# Designing a nanobody against Cas2

A protein surface that mixes charged side chains with aromatic and aliphatic ones poses a chemical problem: a binder must cover the nonpolar atoms without stranding polar groups that water would otherwise satisfy. Here that surface is a largely helical patch on the CRISPR-associated endoribonuclease Cas2 from Cytophagales. All structures and outcomes below are computed predictions, plausible but untested by experiment.

Target sequence: MTYLILYDISEDRIRTHISKHLEERGCRRVQKSVFMAKMSIEKYHEIRDYLQQIQDEYENDDTILFIPISQQVLRETYMIGNNIPFLDAVDDKKVLIF

Starting nanobody: QVQLQESGGGLVQAGGSLRLSCAASGRTRDALLMGWFRQAPGKEREFVAAVTWIMGDTYYADSVKGRFTISRDNAKNTVFLQMNSLKPEDTAVYYCAGGRGIRGYNEVAGMKYWGKGTQVTVSS

Predicted starting complex, target first:
Amino acid sequence: MTYLILYDISEDRIRTHISKHLEERGCRRVQKSVFMAKMSIEKYHEIRDYLQQIQDEYENDDTILFIPISQQVLRETYMIGNNIPFLDAVDDKKVLIF
Amino acid sequence: QVQLQESGGGLVQAGGSLRLSCAASGRTRDALLMGWFRQAPGKEREFVAAVTWIMGDTYYADSVKGRFTISRDNAKNTVFLQMNSLKPEDTAVYYCAGGRGIRGYNEVAGMKYWGKGTQVTVSS
């Protein structure tokens, strides 16, 4: 299942931890605070639980959204401008993690 | 229920070093912030240092900055306090403490769990 992951976090340290974790887990950054990834249910739960622990640690109520998106919705997306990471995410290209 | 057990206290000469350890057990997820407080005779318990489990952010009282270093080992559920350049005024019972999160990290009232304490004595 493909997820769009959006966050609106005011604290810079929290945002950095979130983005670093998402990148380490193979999620593709498509905008400043927006990631996309196709992932199994197990990987989705792992990422979701880890981000919840970060929020609990900071006792923070800023939001993080995980929006499941079908391939049809992704293919029907209209883009103004040029966003290579988004196009790569729609084409299901893998992020290389060493 | 989180249980905290300190070790590493003792007697040391001024200018010396000690390393305190605090092992956490039980429902350790209930204590996402870990820290050290100290209490000298006739004084109130005061904040020394704290660290967050997940992100590893550190916080220090002004009186110990540059001399003390807090760290954690997530795999062992253990927090450490490296105390360098010790002064007689550092003499106190040192308590390991655990709080829910970062709110109140420097306050006794912000802590839910306490160890029994370990004596640190710094002689002239």

Numbering is sequential along each chain, not by an antibody scheme. Every replacement is made in the binder, on the best design so far, called the baseline.

1. M55L in CDR2 is paired with I102H in CDR3. The starting design has no reliable docked position, so neither old residue has known partners. The predicted interaction with the target suffers. The variant also lacks a reliable position, leaving no contacts to explain the loss.

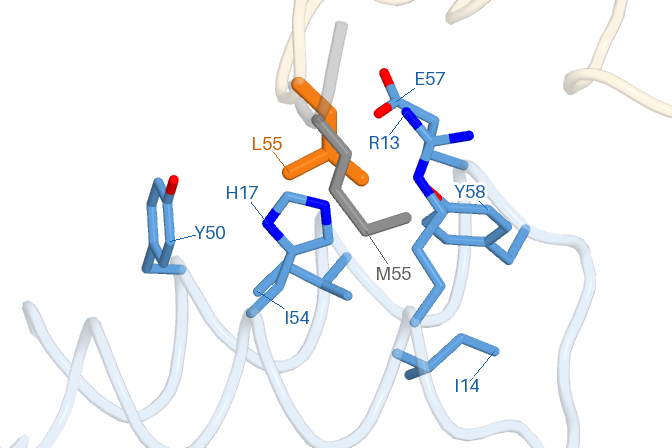
M55L near target H17, I54 and Y58, with the old side chain gray, the new one orange and target residues blue. Each close-up shows one of several predicted models, with close polar atoms joined by dashes; only those that persist from model to model count as bonds in the text.

2. R100L and I102R move a positive charge along CDR3, again at positions without established contacts. One would expect this variant to bind more weakly than the baseline. Its placement remains uncertain, and the cause cannot be identified.

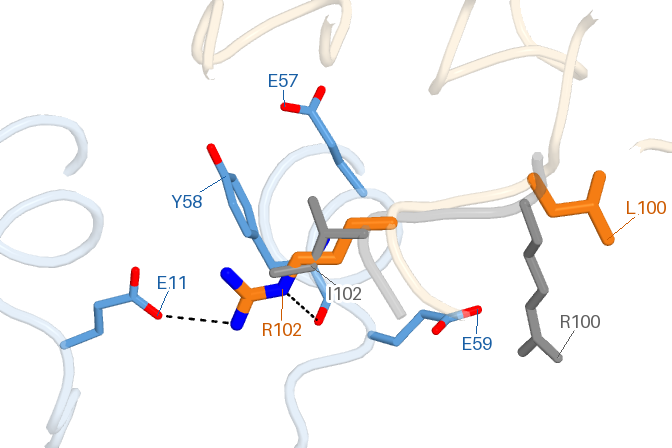
R100L and I102R with target E11, E57, Y58 and E59.

3. I54F replaces a CDR2 isoleucine whose partners are likewise unknown. Predicted affinity stands above that of the baseline, and the replacement is kept. The binder now docks convincingly: F54 lies against target Y50, Q53 and I54, and its backbone hydrogen-bonds to target E57. The broad ring probably anchors the loop on this helix.

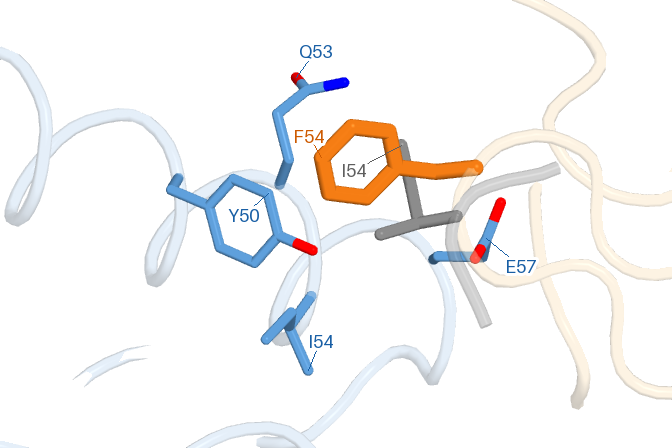
I54F beside target Y50, Q53, I54 and E57.

4. M55L is combined with I102T. Binder M55 touches target H17, I54 and Y58, while I102 rests on target Y58; their backbones bond to target E57 and, for I102, E59. Carrying both replacements, the nanobody is predicted to be a stronger binder, and it becomes the baseline. L55 adds packing against target E57, and T102 adds a hydrogen bond to the target Y58 backbone. Binder T52 also gains a bond to target E57, and contacts around target R13 rearrange. Either replacement could be responsible.

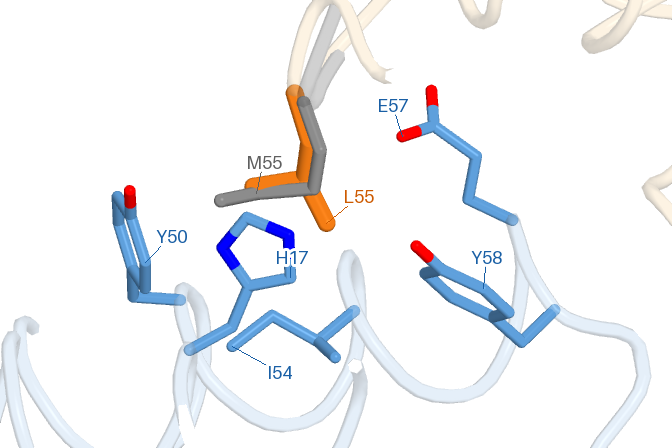
M55L among target H17, Y50, I54, E57 and Y58.

5. F54I and L55M restore two original CDR2 residues. F54 contacts target Y50 and Q53, and L55 contacts target H17, I54, E57 and Y58. In predicted binding, this variant falls far short of the baseline. Both restored side chains still pack widely, but binder T58 and Y59 lose target R13, and R100 loses target E59. Shape may matter more here than the extent of contact.

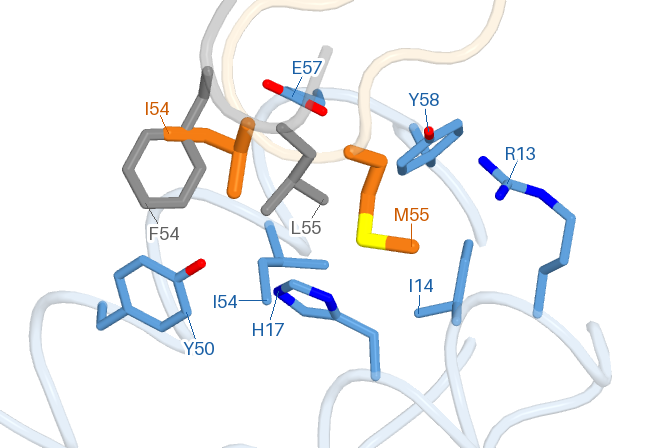
F54I and L55M with target R13, H17, Y50, I54, E57 and Y58.

6. L32R puts a positive charge in CDR1, where leucine lies against target D56 and E57. The main point about this replacement is that it greatly weakens the predicted interaction. The binder no longer docks reliably, so contacts offer no explanation. Nearby acids evidently do not guarantee that arginine will help.

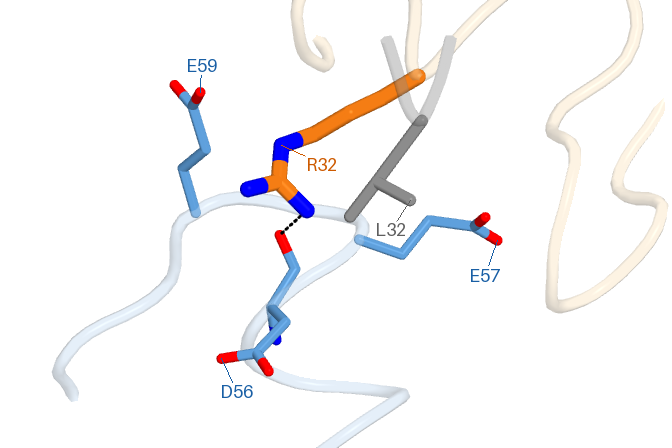
L32R near target D56, E57 and E59.

7. T58I alters a CDR2 residue whose backbone bonds to target R13, and R100H alters one that packs against target E59. The modelled interaction is essentially unaffected, and the baseline stays. Both new residues only graze those partners, and binder R103 loses its salt bridge to target D61. These contacts may be dispensable, or their loss may be offset.

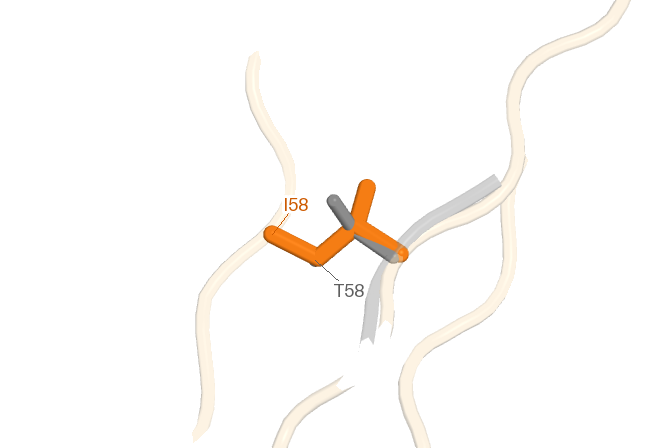
T58I, with no target residue close enough to be drawn.

8. T102S removes a methyl group from a residue that packs on target Y58 and hydrogen-bonds with target E57, Y58 and E59. This variant would be expected to bind less tightly than the baseline. Serine keeps only the backbone bond to target E57, and the salt bridge from binder R103 disappears. Threonine's methyl probably supplies packing and helps orient CDR3.

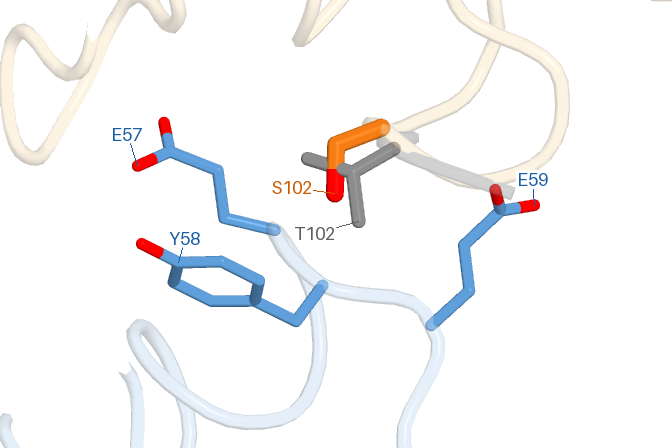
T102S beside target E57, Y58 and E59.

9. Y59W exchanges a CDR2 tyrosine that rests against target R13. Computed affinity rises above that of the baseline, and the replacement is carried forward. Tryptophan retains that contact and also reaches target Y58. Its larger ring system plausibly suits both the flat end of an arginine and an aromatic neighbour.

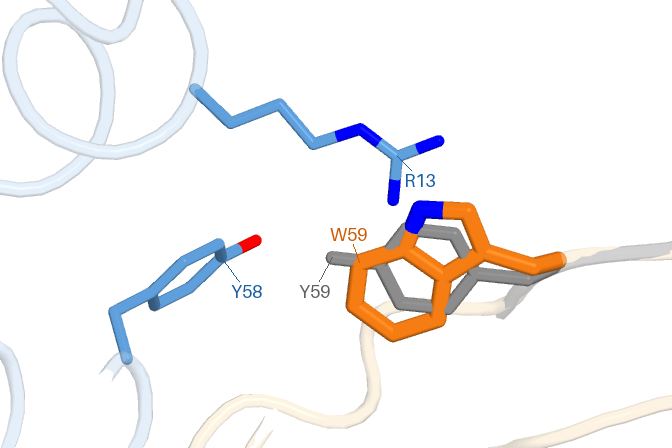
Y59W with target R13 and Y58.

10. T52K and L55T both fall in CDR2. T52 hydrogen-bonds to target E57, and L55 sits among target H17, I54, E57 and Y58. With this pair, the nanobody is predicted to be a much weaker binder. No dependable docking remains. Lysine may be too long for its position, or threonine too small and polar; the variant cannot distinguish these possibilities.

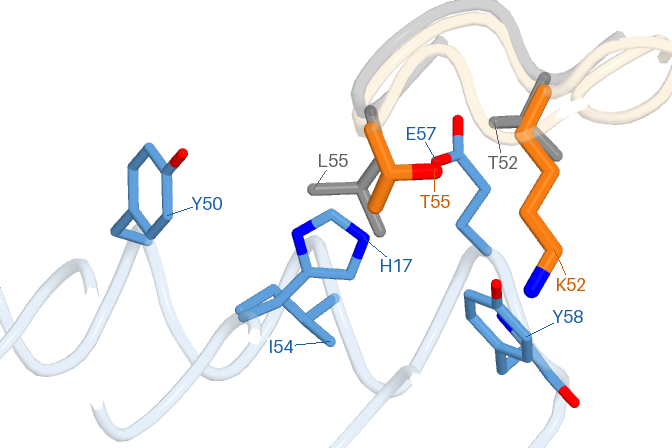
T52K and L55T laid onto the earlier design's pose, with target H17, Y50, I54, E57 and Y58.

11. F54S substitutes a hydroxyl for the ring that contacts target Y50 and Q53. Against the baseline, the variant's predicted binding is far poorer. Serine still touches target Y50 and adds a hydrogen bond to target E57, but loses Q53. Binder T52 and L55 give up their bonds to target E57. The new polar contacts, including a salt bridge from binder D57 to target R13, apparently cannot make up for the ring.

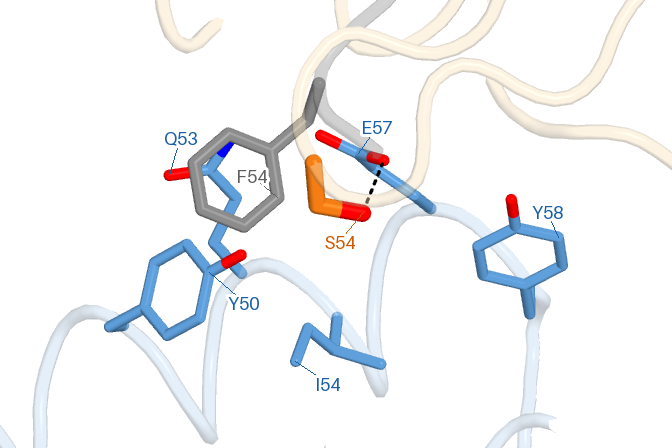
F54S near target Y50, Q53, I54, E57 and Y58.

12. L32S is paired with T102H. L32 packs on target D56 and E57, while T102 bonds along target E57 to E59. Together, these replacements sharply weaken the modelled interaction. S32 touches only target E57, and H102 only target Y58. Binder G101 and R103 lose hydrogen bonds to target E59, although R100 gains a salt bridge to it. Disrupted CDR3 backbone bonding probably contributes.

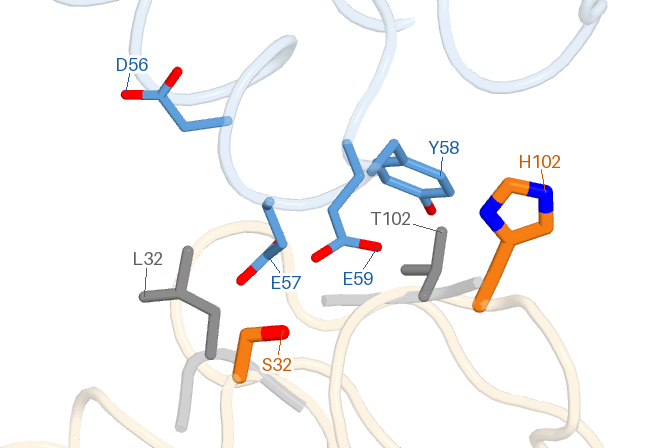
L32S and T102H with target D56, E57, Y58 and E59.

13. L32R is combined with G99A in CDR3. L32 lies against target D56 and E57, and G99 has no persistent target contact. The predicted interaction benefits, and both replacements enter the baseline. R32 packs on the same acids without a salt bridge, and A99 has no persistent partner either, so contacts do not explain the gain. Alanine may stiffen CDR3 in a way that accommodates arginine, but this design also differs from variant 6 by carrying W59.

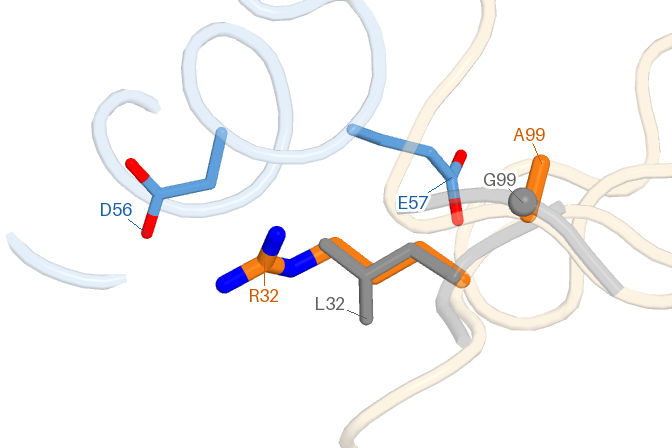
L32R and G99A with target D56 and E57.

14. D57T and W59Y change CDR2. Binder D57 hydrogen-bonds to target H17 and Y58, and W59 packs on target R13 and Y58. One would expect much weaker binding than the baseline's. T57 bonds only to target Y58, Y59 trades its packing for a hydrogen bond to target R13, and binder T58 loses its bond to that arginine. Variant 9 suggests that removing tryptophan accounts for part of the cost.

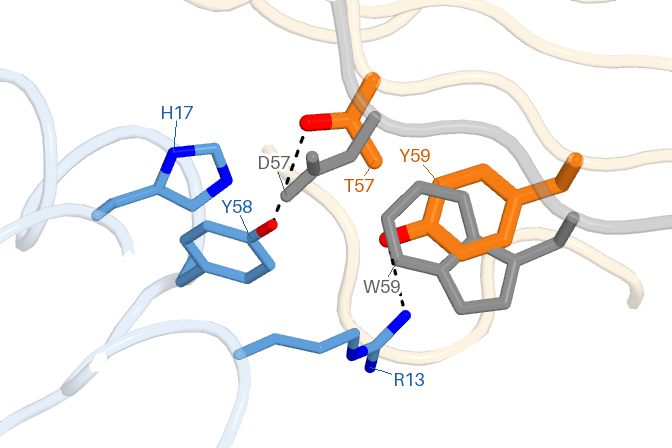
D57T and W59Y with target R13, H17 and Y58.

15. R32K changes the residue lying against target D56 and E57, and G101N adds a side chain where glycine brushes target E57 and E59. Predicted affinity stands far below that of the baseline. Lysine keeps the same partners, and N101 bonds to target E59. However, binder R103 loses its packing and a backbone bond to that residue, along with its salt bridge to target D61. Asparagine may displace R103, though lysine's share is unknown.

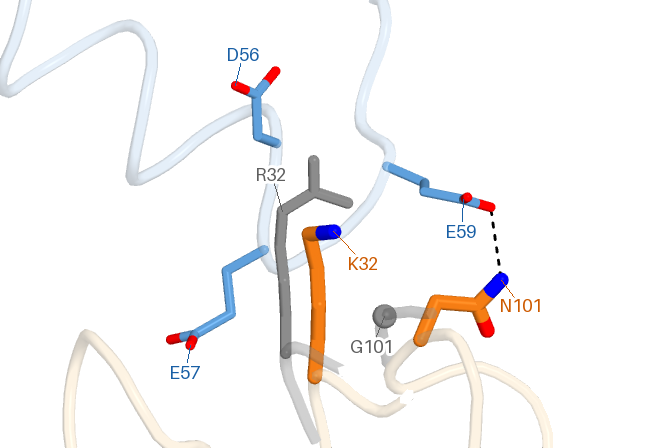
R32K and G101N near target D56, E57 and E59.

16. F54V puts a small branched side chain in place of the ring against target Y50 and Q53. Carrying it, the nanobody is predicted to bind far more weakly. Valine touches target Q53 and E57 but misses Y50, and binder R103 loses its salt bridge. Together with the isoleucine and serine results, this suggests that the position needs a broad aromatic surface.

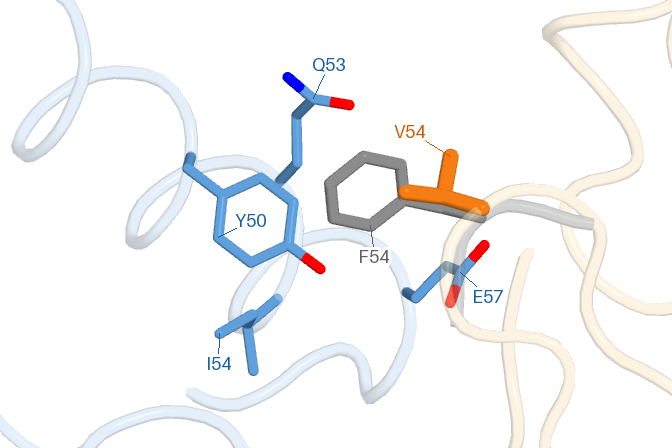
F54V beside target Y50, Q53, I54 and E57.

17. L55F introduces a ring where leucine contacts target H17, I54, E57 and Y58. In modelled binding, the variant greatly underperforms the baseline. F55 leaves target H17 and reaches Y50 and Q53. Binder F54 loses target Y50, binder D57 stops packing on target H17, and binder W53 loses its backbone bond to target E57. The second ring probably intrudes on the first.

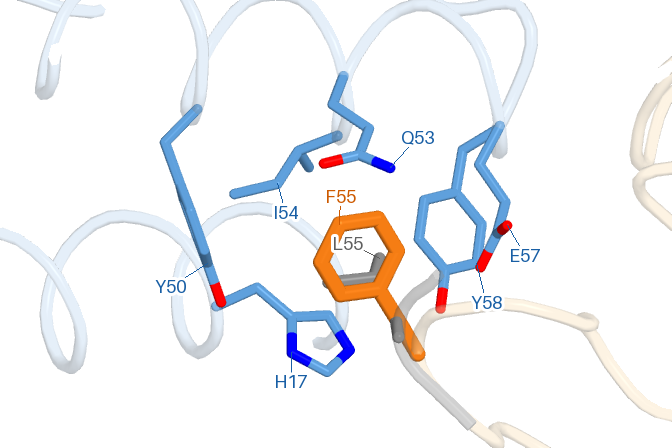
L55F among target H17, Y50, Q53, I54, E57 and Y58.

The best design is variant 13, which carries L32R, I54F, M55L, Y59W, G99A and I102T. It docks with confidence and is predicted to bind far better than the starting nanobody.

Final sequence: QVQLQESGGGLVQAGGSLRLSCAASGRTRDARLMGWFRQAPGKEREFVAAVTWFLGDTWYADSVKGRFTISRDNAKNTVFLQMNSLKPEDTAVYYCAGARGTRGYNEVAGMKYWGKGTQVTVSS

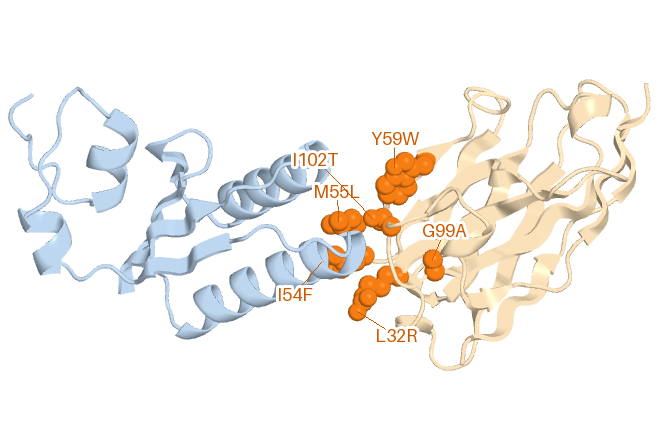
The final complex, with the target pale blue, the binder pale orange and side chains that differ from the start as orange spheres.

For this target, the predictions favor a CDR2 that surrounds target E57 with hydrogen bonds, from binder T52 and the backbone of residues 53 to 55. They favor phenylalanine at binder position 54 against target Y50 and Q53, leucine at 55 among target H17, I54 and Y58, and tryptophan at 59 against target R13 and Y58. Binder D57, which bonds to target H17 and Y58, appears worth keeping.

In CDR3, they favor threonine at 102, probably with glycine at 101, leaving the binder's backbone to bond with target E57 and E59 while R103 reaches target D61. Arginine at binder position 32 is supported only alongside A99 and W59. The predictions argue against shrinking binder residues 54 or 102, placing a ring at 55, or pursuing new charge pairs at the expense of packing and backbone hydrogen bonds.